Student: The target is a SpoIIAA-like protein from Prolixibacteraceae: MLSSSENLHIIESLGLIIVSHNNLLDQQSVERVITDLKSNPFFRKEYSILIDIRKANTGLNFAEIEDLSQFVFDHIDDTGLNKFAILASESLLNKAVQYVRSYKHSSKYQVFSALEPAMHWLKVPQDRKPQIELKLGYLSR

The starting binder is this nanobody, numbered sequentially along its chain: QLQLVESGGGLVQAGGSMRLSCAASRNTGFLTVGWHRQAPGKQRELVAKILSTTIDYADSVKGRFTISRDNTKNTVYLQMNSLKVEDTAVYYCAAGRGRRPPGYWGQGTQVTVSS

In silico complex, binder last:
Amino acid sequence: MLSSSENLHIIESLGLIIVSHNNLLDQQSVERVITDLKSNPFFRKEYSILIDIRKANTGLNFAEIEDLSQFVFDHIDDTGLNKFAILASESLLNKAVQYVRSYKHSSKYQVFSALEPAMHWLKVPQDRKPQIELKLGYLSR
Amino acid sequence: QLQLVESGGGLVQAGGSMRLSCAASRNTGFLTVGWHRQAPGKQRELVAKILSTTIDYADSVKGRFTISRDNTKNTVYLQMNSLKVEDTAVYYCAAGRGRRPPGYWGQGTQVTVSS
Repeated sequence: MLSSSENLHIIESLGLIIVSHNNLLDQQSVERVITDLKSNPFFRKEYSILIDIRKANTGLNFAEIEDLSQFVFDHIDDTGLNKFAILASESLLNKAVQYVRSYKHSSKYQVFSALEPAMHWLKVPQDRKPQIELKLGYLSR
Repeated sequence: QLQLVESGGGLVQAGGSMRLSCAASRNTGFLTVGWHRQAPGKQRELVAKILSTTIDYADSVKGRFTISRDNTKNTVYLQMNSLKVEDTAVYYCAAGRGRRPPGYWGQGTQVTVSS
């Protein structure tokens, strides 16, 4: 486990990339994560990715969230990653599902409100949950 | 929807400076925002655009024009220095998603550079 950044950690033994946004979710913070991912020496396009936005503060209205979603999807498609689990707060869950389902590559994405269902979908062993929760706690500081 | 309103245009002597502003009705931080211009009898051309930290300028304005963004005011600026008569045009603010053609346009502001 040699590859971490402010918002990003790669668990090679699981083939899993973990991203957390616990502050203001803006264009700069999203671009920083994508840049860090693409420059990470342990990045593999075959890995799955877990994106935790349960604690993110958007401050955005509906149209701005739509713009953000499209921006994120387009930039993520450039990475070549193929399997995305999005952890969203209960207040954002239905909107996140709507945006994912409207995207042209929607089969790559699934939205969850809890970690365990997301791990099942990603085919990550459930006994690894404490490790993942520890990393999410660290990234969300 | 997104509305874009340009301001700051007018008459200026060659060699002078002028700053255009594009006020947006909402946050454009996840959009490409830029300036286009159309001189009489010519096709509209890109002048400058900004998406996040990526900035692109037309060759004819590099070193003279600077695009910048103030997210607290939802405003994008075009600082134009060392103006030439050839810079005379209607300048339009435009916004779009990613590298796609802009879907939102302002009504334009006239810039006239006199010799």

Every structure and binding outcome here is a prediction from modeled complexes, not a measurement.

Is the L51Y design predicted to bind the target less well than the starting nanobody?

Tutor: No, it is predicted to bind far better. In the binder's CDR2, Leu51 rests against the target's Phe71. Tyrosine keeps that contact and also reaches the target's Asp74, packing against it and forming a hydrogen bond. A ring tipped with a hydroxyl seems well suited to an aromatic residue beside an acid. The binder's Ser52, Arg97 and Arg99 also gain contacts, while its Arg26 and Asn27 lose some packing. This design becomes the template for further substitutions.

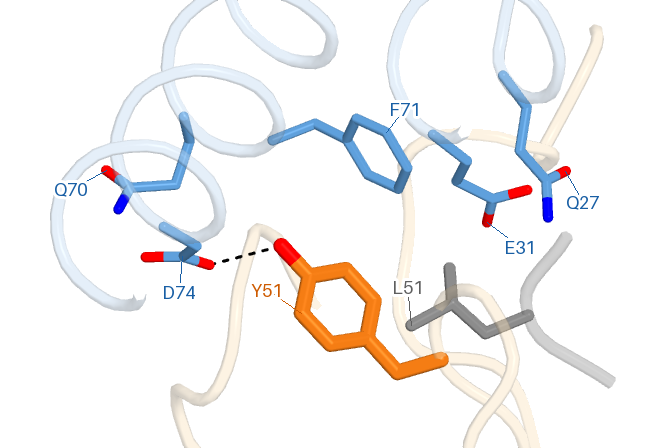
L51Y near the target's Phe71 and Asp74, with the old side chain gray, the new one orange and target residues blue. In every panel, a dashed line is a polar contact in that particular model; the text goes by what most predictions agree on, which may be fewer bonds.

Student: What's the predicted effect of G29Q+S52G+T53R+R100S on binding?

Tutor: Positive. In CDR1, Gly29 only grazes the target, whereas Gln29 lies against target Asp26 and Gln27 and hydrogen-bonds to the latter's backbone. In CDR2, Arg53 turns a marginal contact with target Glu31 into packing, a salt bridge and a backbone hydrogen bond, and also bonds to target Thr35.

Gly52 trades serine's contacts with target Glu31, Phe71 and His75 for a backbone hydrogen bond to Gln27, and CDR3's Ser100 gives up a hydrogen bond to target Gln70. This comparison cannot divide the credit, and all four substitutions enter the template.

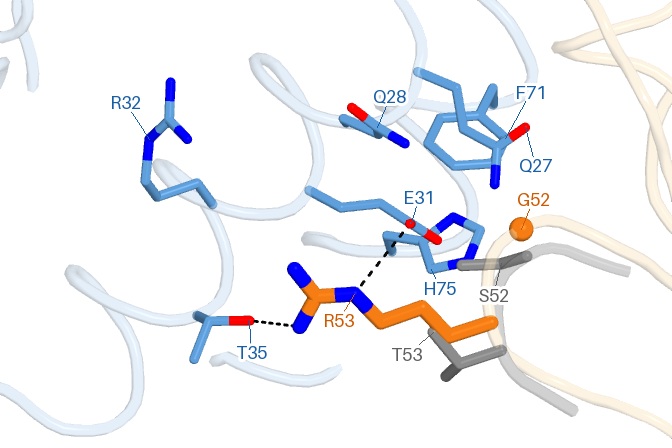
S52G and T53R beside the target's Gln27, Glu31 and Thr35.

Student: If we swap in T28I, does the modeled binder hold onto the target any differently?

Tutor: Yes, it is predicted to hold on better. Neither threonine nor isoleucine at this CDR1 position touches the target consistently, so the contacts don't explain the gain. Ile28 joins the template.

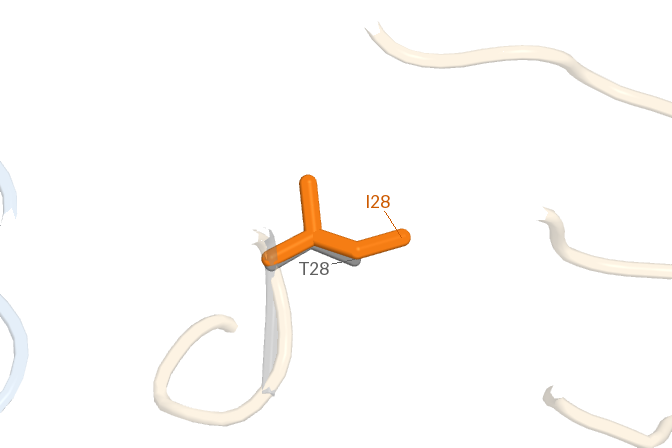
T28I in the binder, with no target residue near enough to be drawn.

Student: Does L31R strengthen binding?

Tutor: No, predicted binding gets weaker. Leu31 in CDR1 sits against the target's Asp67, and arginine keeps that contact and adds a salt bridge. But the binder's Asn27 and Gly52 lose their backbone hydrogen bonds to target Glu64 and Gln27, and its Arg97 stops packing against Asp67. That acid already pairs with the binder's Arg26 and Arg97, so another arginine may crowd it. The template keeps Leu31.

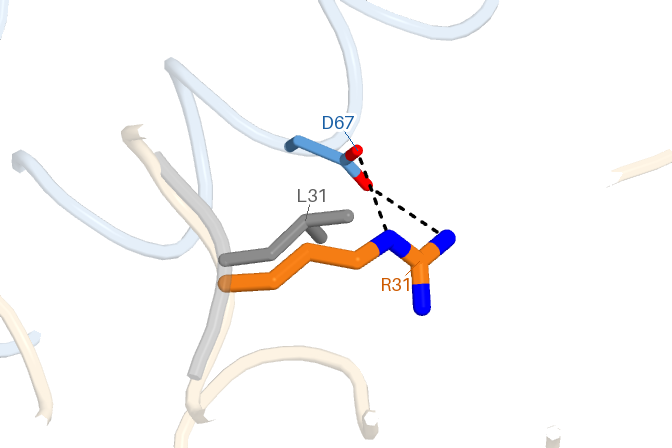
L31R next to the target's Asp67.

Student: How does F30Y+Y51F+G52L+R53F change affinity for the target?

Tutor: It probably lowers it sharply, as modeled, and no reliable bound arrangement emerges. In the template, CDR1's Phe30 nestles among target Asp26, Gln27, Leu60, Asp67, Leu68 and Phe71, where an added hydroxyl may fit poorly. Phe51 lacks the hydroxyl that bonds to target Asp74, Leu52 adds bulk, and Phe53 has no charge to offer target Glu31. Any of these could contribute, and none is kept.

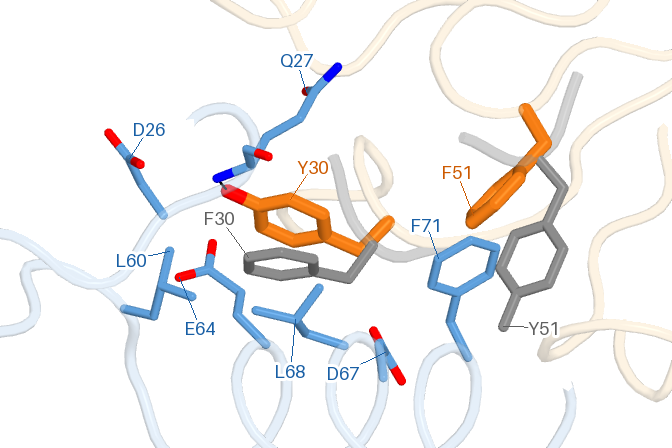
F30Y and Y51F with target residues including Leu60, Leu68 and Phe71.

Student: If you tried Y51L+G52S+R53E+T54F, what outcome for binding would you anticipate?

Tutor: A large predicted decline. The binder cannot be placed with confidence, so we can only reason from the old CDR2 contacts. Leucine cannot hydrogen-bond to target Asp74, and Glu53 would put a negative charge beside target Glu31, where arginine makes a salt bridge. The roles of Ser52 and Phe54 are unclear; the binder's Thr54 has no lasting contact to lose. The template stands.

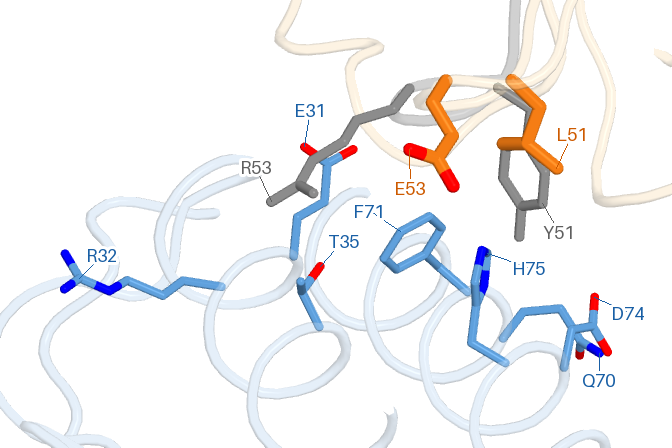
Y51L and R53E near the target's Glu31, Thr35, Phe71 and Asp74.

Student: Does the F30Y+Y51R+R53K+R97W design bind less well than the template?

Tutor: Yes, far less well by prediction, and its position on the target is uncertain. In the template, CDR3's Arg97 forms salt bridges with target Glu66 and Asp67 and lies against Gln70 and Tyr99. Tryptophan offers bulk but cannot replace that charge pairing. Since the binder's Phe30, Tyr51 and Arg53 change too, no single substitution can be blamed, and all are set aside.

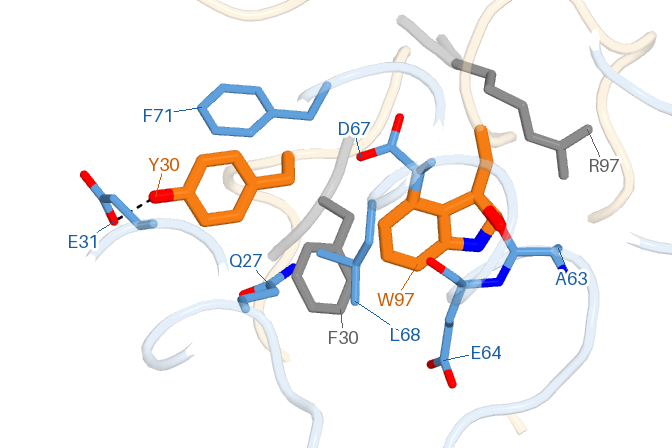
R97W and F30Y with the target's Glu64, Asp67, Leu68 and Phe71.

Student: What's the effect of Y51L alone?

Tutor: Negative, and strongly so in the prediction. Leu51 still touches target Phe71 and His75, but loses both the packing and the hydrogen bond with Asp74. The binder's Arg99 also stops packing against Asp74, and its Gly52 and framework Arg69 lose hydrogen bonds to target Gln27. Tyrosine may therefore help seat the surrounding interface, and it stays.

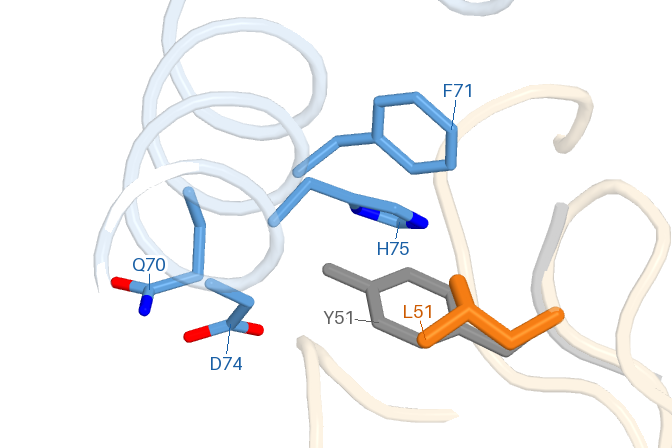
Y51L beside the target's Phe71, Asp74 and His75.

Student: If we swap in Q29G+Y51L+G52S+R53E, does the binder hold on any differently?

Tutor: Yes, it is predicted to lose much of its hold, with no dependable structure to read contacts from. The design removes the side chains that meet target Asp26 and Gln27 and bond to Asp74, and reverses the charge facing Glu31. Y51L is very costly by itself, so this says little about the other three. The template is unchanged.

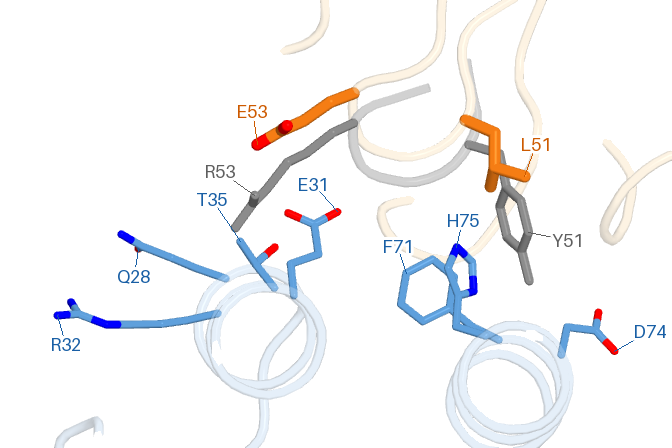
Y51L and R53E with the target's Glu31, Arg32, Asp74 and His75.

Student: Does Y51M strengthen binding to the target?

Tutor: No, computed binding gets much weaker. Like leucine, methionine reaches target Phe71 and His75 but misses Asp74. The binder's Phe30 picks up target Val30, yet its Gly52 and Arg69 lose their bonds to target Gln27, and its Arg97 loses packing against Asp67. Hydrophobic contact alone appears insufficient here, so Tyr51 remains.

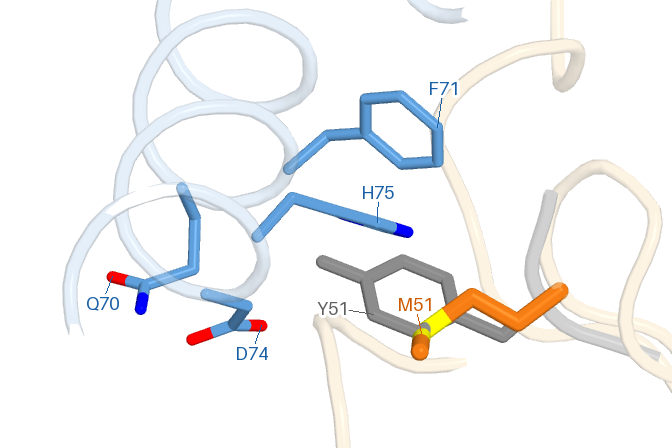
Y51M beside the target's Gln70, Phe71, Asp74 and His75.

Student: How does R26F change affinity?

Tutor: It probably lowers it a great deal, going by the prediction. Arg26 in CDR1 makes a salt bridge with the target's Asp67, which an uncharged ring cannot do. The modeled binder finds no convincing placement, so Phe26's contacts are unknown, but the lost charge pair is a plausible cause. Arg26 is retained.

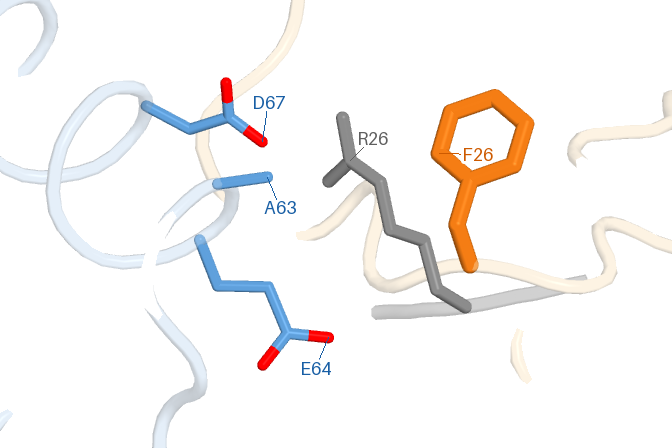
R26F laid onto the template's pose, near the target's Ala63, Glu64 and Asp67.

Student: What would you anticipate from F30H+R53N+R97N+R99H?

Tutor: A steep decline in predicted binding, with the new contacts unresolved. His30 is more polar than the phenylalanine that meets the target's leucines. The other substitutions remove binder arginines that pair with target acids: Arg53 with Glu31, Arg97 with Glu66 and Asp67, and CDR3's Arg99 with Asp78. Both packing and charge pairing likely suffer, and nothing carries forward.

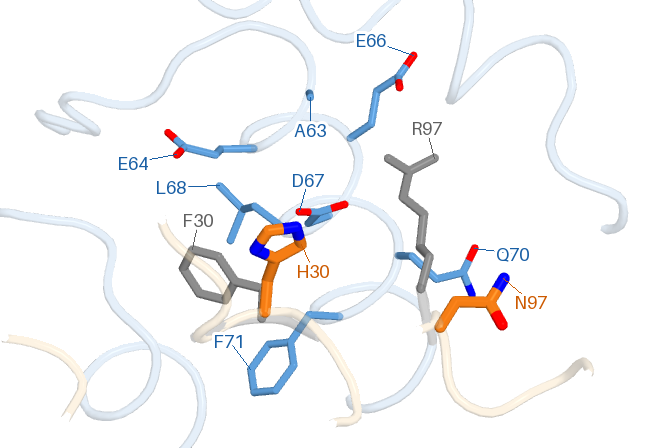
F30H and R97N laid onto the template's pose, by the target's Glu66, Asp67, Leu68 and Phe71.

Student: Does the Q29G design bind less well than the template?

Tutor: Yes, it is predicted to bind less well. Gly29 merely brushes target Gln27 and Phe71, losing glutamine's packing against Asp26 and Gln27 and its hydrogen bond. The binder's Gly52 also loses its bond to Gln27. This isolates one of the four substitutions adopted together and suggests that Gln29 earns its place in the template.

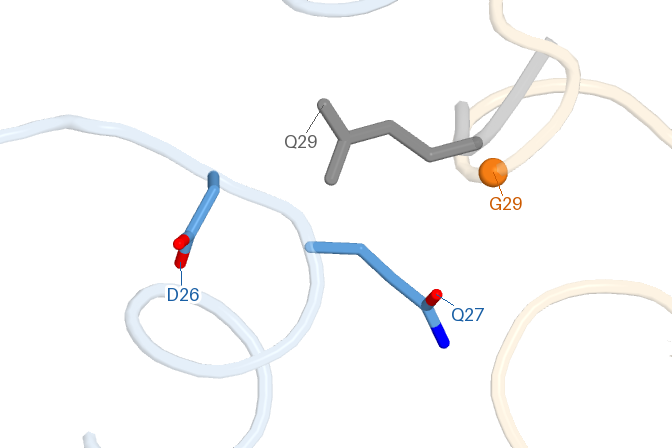
Q29G next to the target's Asp26 and Gln27.

Student: What's the predicted effect of R53K?

Tutor: Negative. Lys53 keeps the backbone hydrogen bond and packing with target Glu31, but loses the salt bridge and the hydrogen bond to target Thr35. The charge is the same, so arginine's longer reach and branched tip probably let it engage both residues at once. Arg53 stays.

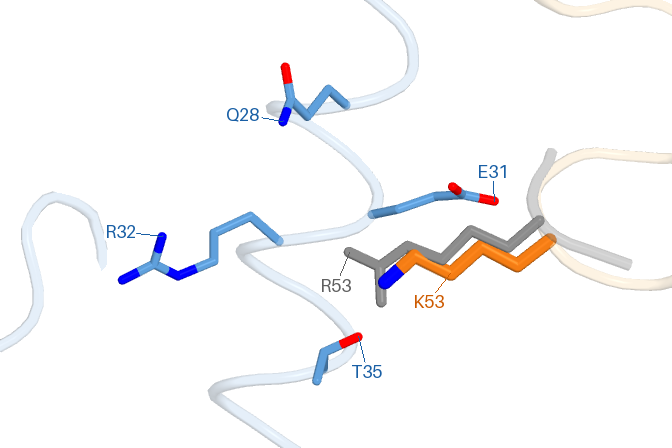
R53K near the target's Glu31 and Thr35.

Student: With R26K+Y51F+G52K+R53N swapped in, does the binder hold on any differently?

Tutor: Yes, its predicted hold is far weaker, and the modeled complex is too uncertain to show new contacts. Phe51 cannot hydrogen-bond to target Asp74, nor can Asn53 form a salt bridge with target Glu31. Lys52 adds a long side chain where the backbone approaches target Gln27, while Lys26 at least preserves the charge facing target Asp67. These effects cannot be separated, and the template stands.

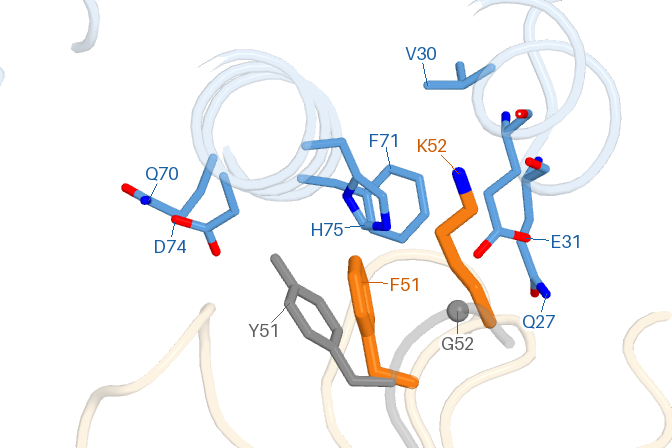
Y51F and G52K laid onto the template's pose, near the target's Gln27, Glu31, Phe71 and Asp74.

Student: Does R26N+N27R+Q29H+R97N strengthen binding?

Tutor: No, binding is expected to get much weaker, and no trustworthy binding geometry appears. The design removes both binder arginines that pair with target Asp67. It also replaces the binder's Asn27, which meets target Glu64, and Gln29, which meets target Asp26 and Gln27. The new Arg27 apparently does not compensate, and the design is dropped.

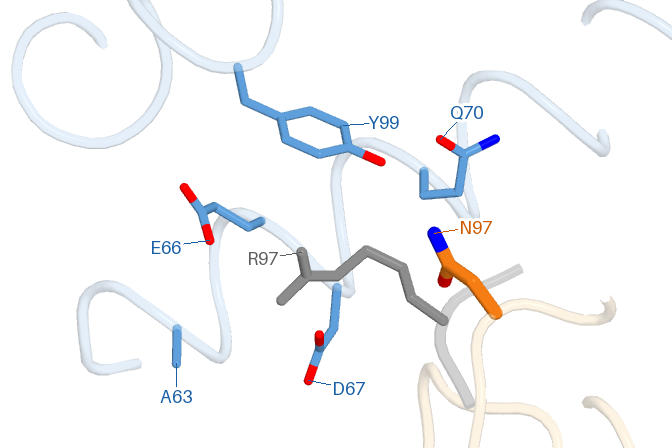
R97N laid onto the template's pose, by the target's Glu66, Asp67, Gln70 and Tyr99.

Student: Which design comes out best overall?

Tutor: The one carrying T28I+G29Q+L51Y+S52G+T53R+R100S. It is predicted to bind far better than the start, with a confidently modeled interface. Its sequence is: QLQLVESGGGLVQAGGSMRLSCAASRNIQFLTVGWHRQAPGKQRELVAKIYGRTIDYADSVKGRFTISRDNTKNTVYLQMNSLKVEDTAVYYCAAGRGRSPPGYWGQGTQVTVSS

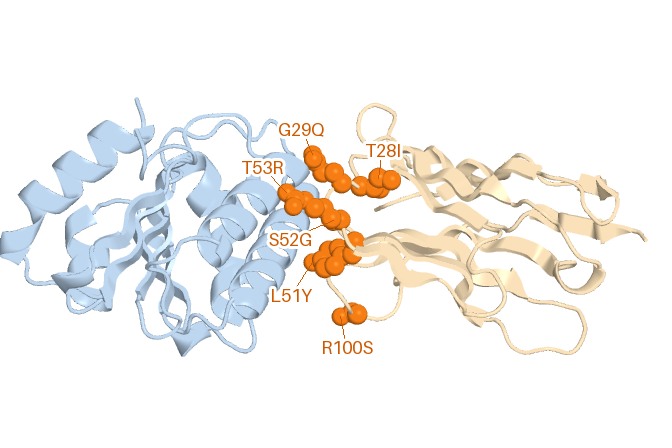
The whole final complex, with the target pale blue, the binder pale orange and side chains that differ from the start as orange spheres.

Student: So what does this target want from a binder?

Tutor: The predictions favor aromatic residues around the target's Phe71, with arginines meeting the acids on its helices. The clearest preference is for tyrosine at binder position 51, which both packs and bonds to target Asp74. Single substitutions also support binder Arg26 facing target Asp67, Arg53 spanning target Glu31 and Thr35, and Gln29 against target Asp26 and Gln27. Binder Ile28 is favored for no evident reason.

The binder's Phe30 occupies a partly hydrophobic patch, its Arg97 and Arg99 pair with acids, and its Gly52 joins framework Arg69 and Asn71 in bonding to target Gln27, though none of these is tested alone.

The predictions argue against leucine or methionine at binder position 51, phenylalanine at 26, glycine at 29 and even the conservative lysine at 53. They also favor leucine over arginine at 31, where an extra salt bridge comes with the loss of other contacts.